# An antibody Fv against a CENP-V/GFA domain-containing protein

Our target was a CENP-V/GFA domain-containing protein from Pseudomonadota, possibly just one domain of it. The site spanned several strands, their neighbouring loops and a short helix near the C-terminus.

Here is the target sequence: MTGKMTGHCLCGAVTLTALSHAGAVSACHCSMCRRWSGAAMWVLEVPVDSVEVAGPVERYRSSSFAERAWCGACGTQLWIKNDDGPYEFMPGLFDEARALPLSHELYVDQAFTSVTLAGGHRRVTRAEYEASERAVPDQS

And here is the starting antibody Fv: VH: QVQLQESGPGLVKPSETLSLTCTVSGFSVSSYPWHWVRQAPGKGLEWLGVIDTKRETYYNTPFTSRLTISVDTSKNQFSLKLSSVTAADTAVYYCARLSLFYGAHWGQGTLVTVSS VL: EIVLTQSPDFQSVTPKEKVTITCRASQSVVNDLHWYQQKPDQSPKLLIKHASILMSGIPSRFSGSGSGTDFTLTINSLEAEDAATYYCQQYYSFPITFGQGTKLEIK

Modelled complex:
């Protein structure tokens, strides 16, 4: 558990405080994350009791178990939140997150063929992830 | 918040089938893999198996011939059956949702004693 | 099957002292090594995931380190409430396996 970080969206209308956080980032290459973020979606876990958010937040339930959020004024992406998990913030909201290590990648078999992330971290395919975790239902 | 609760008989006779049910609250049983783990008195934790979202099962090697894990979506439950039990199967049985990345949720555990 | 071997099996400790528990895997689990605390008559409680990530609500005196095959759980300045049995667990591959446990008692 590491110390407090503060962050903001591009226009500054949304401000966020993470009172504590996981101390690492991860990246998801699944089709939903790529569609929403335009590339692999990077996340930083922050416990639900460690979050303070102010400003115009818009939300969308992107599956039966998760919501995605953004700034209503400028569109900056803020988080994905699983119903029974921590907040997963976009790490770019926090300047300090640049220095955090990459702990794992998800859905690596769905990554853009042009992308290879450096490191000795665990790389998880769709099949491996869905055998051990929640299946992501198709959008219909 | 996800909650898990084991239920079933606390006493099973040798050679019979141990049968337990885990009731899942706050989450759909069909949307996640579900695990069974046991702990004999005074001993460590032993993973028994898992059923995934495709209803495929993976069992720990000693149990492959005796263990069945199944899901009942209408009751939001998953179950364990362990056939041909002996005194060595006496343990506290836990149902659990174990995540590689997001943490763990455990039931309170239920003691099952195998005795005549 | 990946065998996890903890050390020590048992330790009697004075409050405020530093405690170190080790877990050695029979083959690499990368960082898929997790630590649980279990008090008598309770279900296991996850303390640390992925070797070093502290779970929400767990006191900062707990920390984890290591990768590959050698892992350490550290309790800085032991409290009386930390008397429990501690297990390491891997989820790198099936079957999921646990270490044999380390029981901590307060002197």

I'll mark the binder's heavy and light chains with H: and L:, so any residue without a prefix belongs to the target. Numbering is sequential along each chain, with no antibody scheme. Every structure and outcome here was computed, not measured. Each trial made one replacement in the best design so far, which I'll call the reference.

## The third loops of both chains

We begin in CDR-H3, with H:F101S. For this variant, the predicted strength of binding shrank. The phenylalanine had rested against H104, L106, V124, Y129 and E133, whereas serine offered only a backbone hydrogen bond to E133. New contacts formed elsewhere, but H:Y32 lost its hydrogen bond to E133. Serine was probably too small and polar to cover this partly hydrophobic patch.

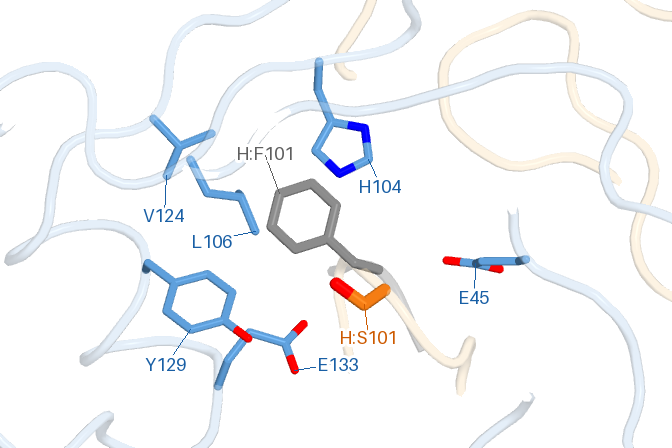
H:F101S is shown with the old side chain in gray, the new one in orange, and target residues including H104, L106, V124, Y129 and E133 in blue. Only one of the repeated predictions is pictured each time, with dashes for its possible hydrogen bonds; a bond that most other predictions lack is treated as absent in the text.

The second trial was L:Y91H, in CDR-L3. This variant gained predicted affinity and became the reference. Where tyrosine had simply leaned on S132, histidine made a hydrogen bond to it. Meanwhile, H:P33 reached A131, and H:Y102 settled against E88 with a hydrogen bond. A smaller ring with nitrogen donors and acceptors plausibly suited the target's serine hydroxyl, and it may have let the heavy chain sit closer too.

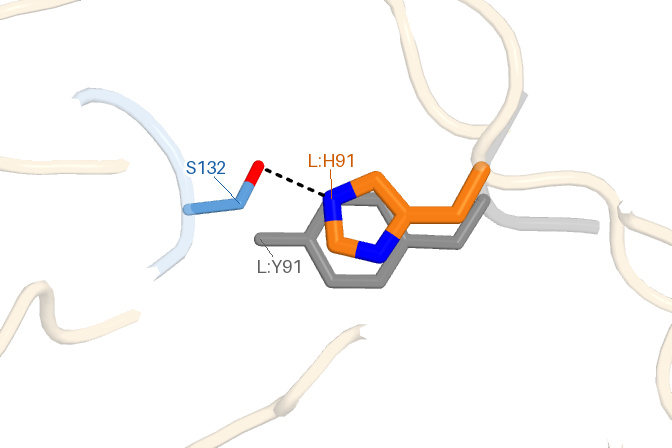
L:Y91H is shown beside target residue S132.

Back in CDR-H3, the next trial was H:F101N. In the prediction, it looked like a worse binder than the reference. Asparagine kept the backbone hydrogen bond to E133 and formed a hydrogen bond to Y129, but gave up the ring's packing against H104, L106 and Y129. As with serine, a polar side chain seemed a poor exchange for nonpolar surface here.

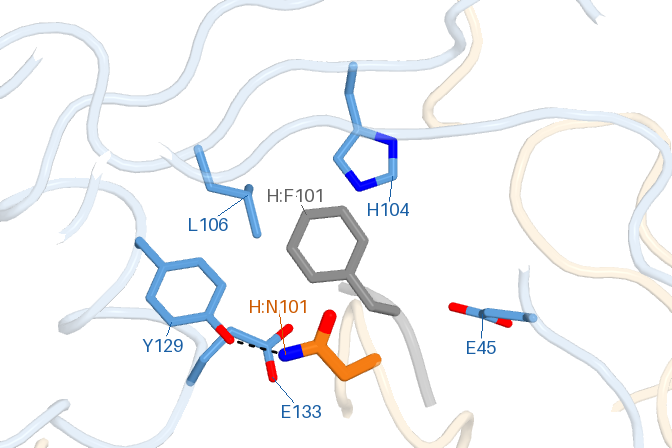
H:F101N is shown among target residues E45, H104, L106, Y129 and E133.

Then came H:S99D, in the same loop. This replacement was predicted to disfavor binding strongly. Serine had hydrogen-bonded to E133, and aspartate instead put a negative charge beside that glutamate. H:F101 lost its backbone bond to E133, while H:L100 came away from S132 and H:F27 from R134, although H:Y32 found a hydrogen bond to R134. Charge repulsion most likely unsettled the whole neighbourhood.

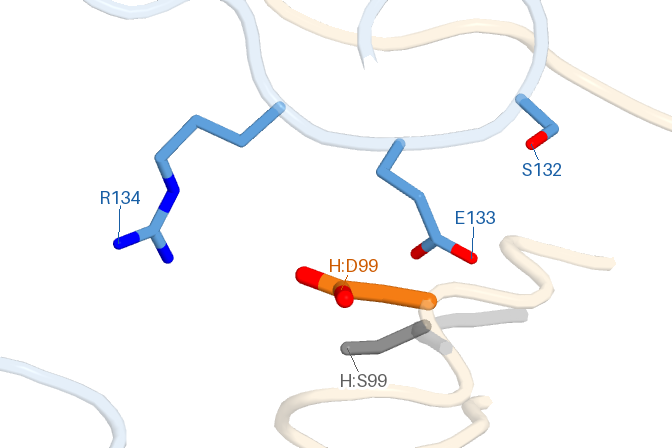
H:S99D is shown with target residues S132, E133 and R134.

## The light-chain side

Let's cross to CDR-L2, for L:S56G. Here the computed strength of binding fell. Serine had lain against P47, whereas glycine kept no lasting contact with the target, and H:P33 also slipped off A131. Removing even a small side chain apparently cost useful surface, and glycine may also have loosened the loop.

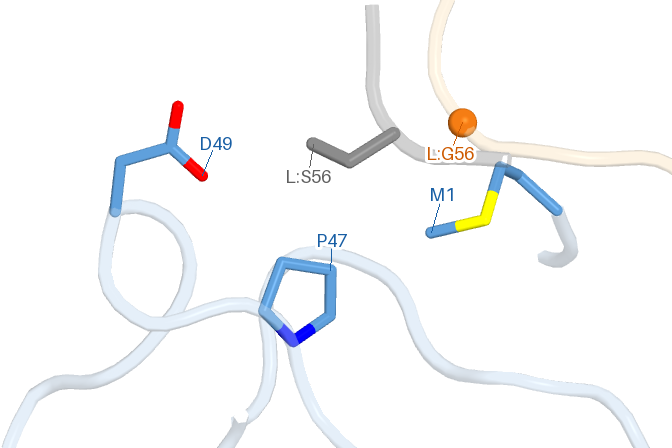
L:S56G is shown near target residues M1, P47 and D49.

The next trial, L:K49N, lay in the adjoining framework. This variant lost a great deal of predicted affinity. Lysine had formed a salt bridge with E45, and the shorter, neutral asparagine found no stable partner on the target. H:Y102 also lost its hold on E88, and H:L100 shifted from S132 to Y129. So a framework charge appeared to help position the binder, with effects reaching into the other chain.

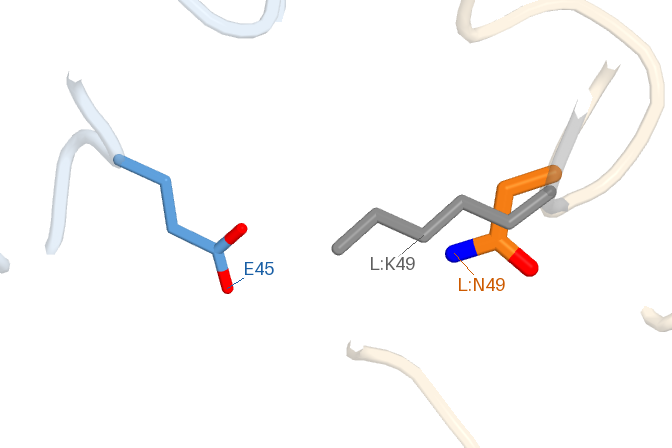
L:K49N is shown with target residue E45.

In CDR-L3, L:F94Y added a hydroxyl to an aromatic ring. The modelled variant looked like a weaker binder than the reference. Phenylalanine had packed against A131, and tyrosine hydrogen-bonded to that residue's backbone instead. But H:P33 lost contact with A131, H:K54 lost its salt bridge with E130, and H:Y102 lost its hydrogen bond to E88. Accommodating the hydroxyl seemingly cost more than the new bond returned.

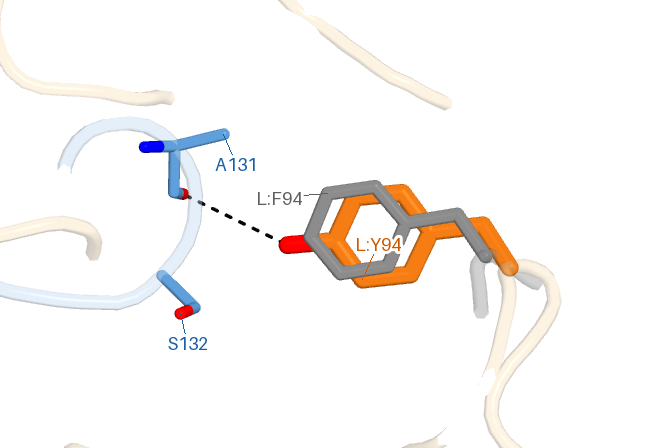
L:F94Y is shown beside target residues A131 and S132.

We return to CDR-L2 with L:S56Y. This replacement favored binding in the prediction, and it joined L:Y91H in the reference. Serine had touched only P47. Tyrosine spread across M1, P47 and D49 and hydrogen-bonded to D49, with nothing lost elsewhere. Taken with the glycine result, this suggested that the position rewarded a side chain reaching more of the target's surface.

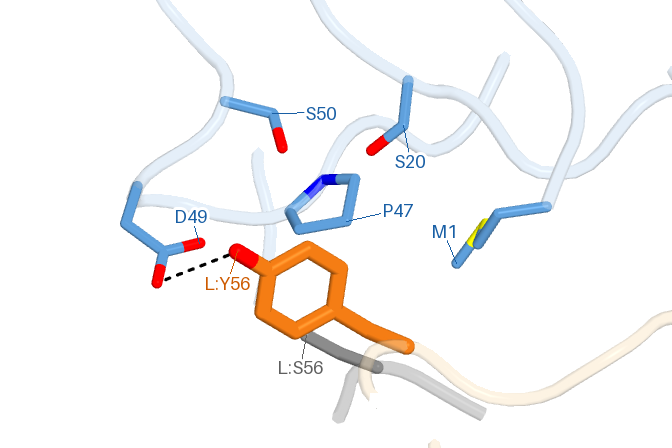
L:S56Y is shown with target residues M1, S20, P47, D49 and S50.

## The heavy-chain loops around E133 and R134

Now to CDR-H1, and H:F27Q. For this variant, the expected strength of binding declined. The phenylalanine had sat against D84 and R134, and glutamine only grazed them. You might expect a polar side chain to suit charged neighbours, but arginine also pairs well with aromatic rings. The flexible glutamine probably could not supply the same broad surface.

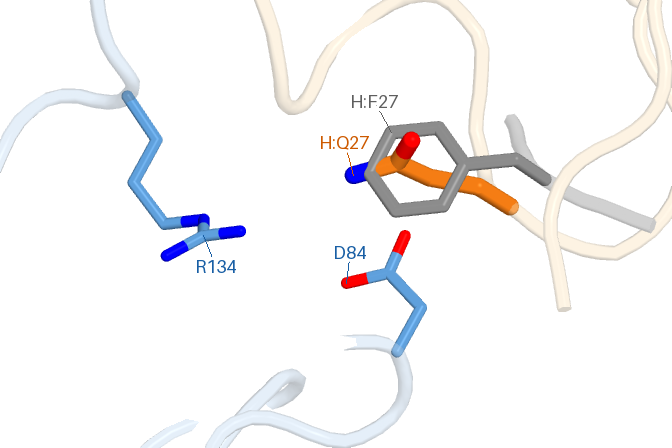
H:F27Q is shown with target residues D84 and R134.

The following trial was H:S99A, in CDR-H3. The variant roughly kept its predicted affinity, and the reference stayed as it was. Alanine gave up the hydrogen bond to E133 and merely brushed S132 and E133. H:L100 lost its packing against E133, but H:Y102 left P86 and gained packing and a backbone hydrogen bond with E133, perhaps in compensation. The serine's bond thus seemed dispensable, which pointed to aspartate's charge or extra bulk as the earlier problem.

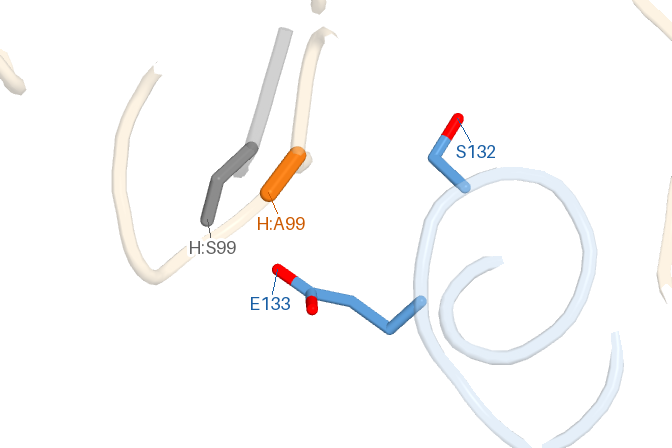
H:S99A is shown beside target residues S132 and E133.

Further along the loop came H:F101M. By computation, it looked like a better binder than the reference, and it was carried forward. By this stage the phenylalanine was packing only against H104. Methionine reached H104, L106 and E133 while preserving the backbone bond to E133. Elsewhere, H:V2 met D84, H:Y102 met E133, and L:D32 packed against H104. Unlike serine and asparagine, methionine remained large and nonpolar, and its flexibility probably let it fit the patch better than a rigid ring.

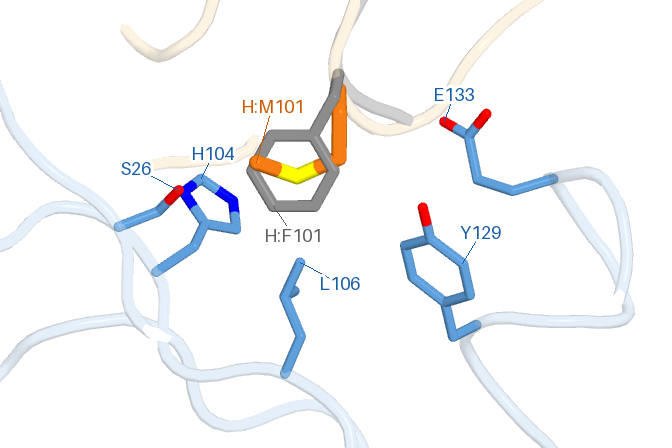
H:F101M is shown among target residues S26, H104, L106, Y129 and E133.

Next door, H:L100I exchanged leucine for its isomer. This replacement was predicted to work heavily against binding. Isoleucine retained the packing and backbone bond with E133, but no longer reached V124. H:Y58 also left A131, H:Y102 left E133, and L:D32 lost a hydrogen bond to H104. Isoleucine branches closer to the backbone, and that difference in shape may have disturbed how the loop sat.

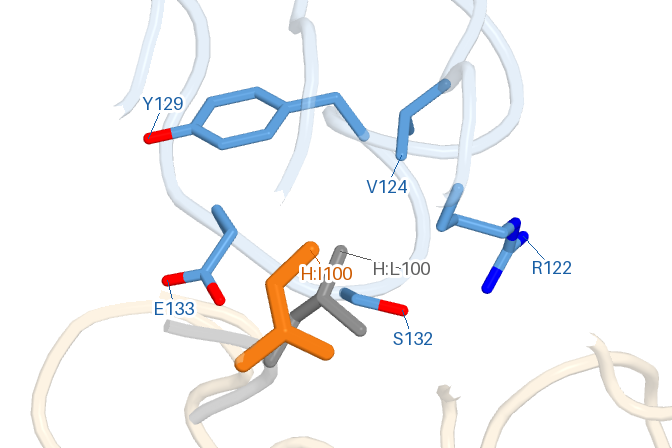
H:L100I is shown with target residues R122, V124, Y129, S132 and E133.

In CDR-H1 again, H:Y32F removed a hydroxyl. The modelled strength of binding dropped. The ring still lay against E133 and R134, but its hydrogen bond to E133 was gone, as was the packing of H:V2 against D84 and of L:D32 against H104. This hydroxyl, then, seemed harder to spare than that of H:S99, although both served the same glutamate.

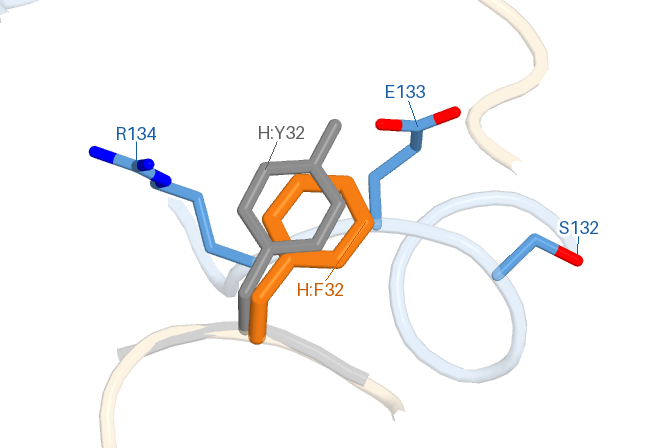
H:Y32F is shown beside target residues S132, E133 and R134.

## CDR-L1 beside S103 and H104

Over in CDR-L1, the replacement was L:N31G. This variant suffered a large loss of predicted affinity. Asparagine had hydrogen-bonded to the backbone of S103, and glycine had no dependable contact at all. Its neighbour L:D32 lost both its hydrogen bond and its packing with H104. The asparagine likely held this stretch of loop in place, and a regained bond from L:Y56 to D49 did not make up the difference.

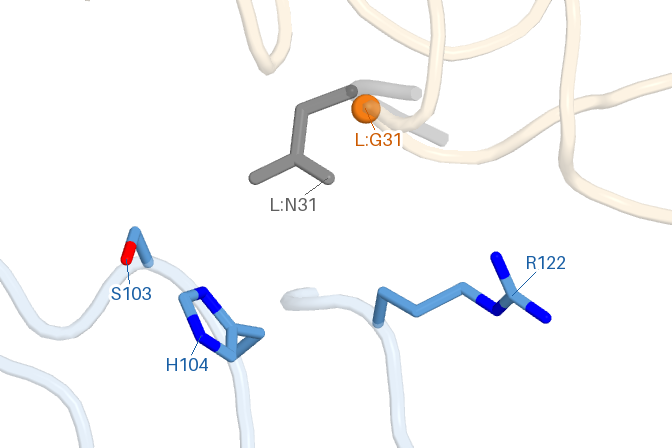
L:N31G is shown with target residues S103, H104 and R122.

## The interface as a whole

The best design carried L:Y91H, L:S56Y and H:F101M, and it was predicted to bind far better than the starting Fv.

Here is its sequence: VH: QVQLQESGPGLVKPSETLSLTCTVSGFSVSSYPWHWVRQAPGKGLEWLGVIDTKRETYYNTPFTSRLTISVDTSKNQFSLKLSSVTAADTAVYYCARLSLMYGAHWGQGTLVTVSS VL: EIVLTQSPDFQSVTPKEKVTITCRASQSVVNDLHWYQQKPDQSPKLLIKHASILMYGIPSRFSGSGSGTDFTLTINSLEAEDAATYYCQQHYSFPITFGQGTKLEIK

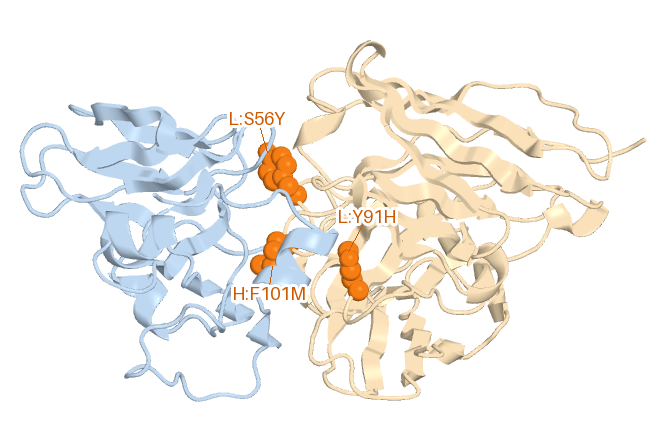
The final complex is shown with the target in pale blue, the binder in pale orange, and the side chains that differ from the start as orange spheres.

So what did this target want? Around E133, the predictions favored a hydrogen-bonding tyrosine at H:32 and a small, neutral residue at H:99, either serine or alanine. They preferred leucine at H:100, reaching V124, and a long, flexible, nonpolar side chain at H:101, against H104 and L106. An aromatic ring at H:27 suited D84 and R134.

On the light chain, they favored asparagine at L:31 for the S103 backbone, a positive charge at L:49 for E45, and histidine at L:91 for S132. Phenylalanine was preferred at L:94 and tyrosine at L:56. That tyrosine still covered P47 and D49 in the final design, even without its hydrogen bond.

The things to avoid, by these predictions, were a negative charge beside E133, small polar residues at H:101, isoleucine's branching at H:100, and glycine at L:31 or L:56. And a new hydrogen bond was favored only where the contacts around it survived.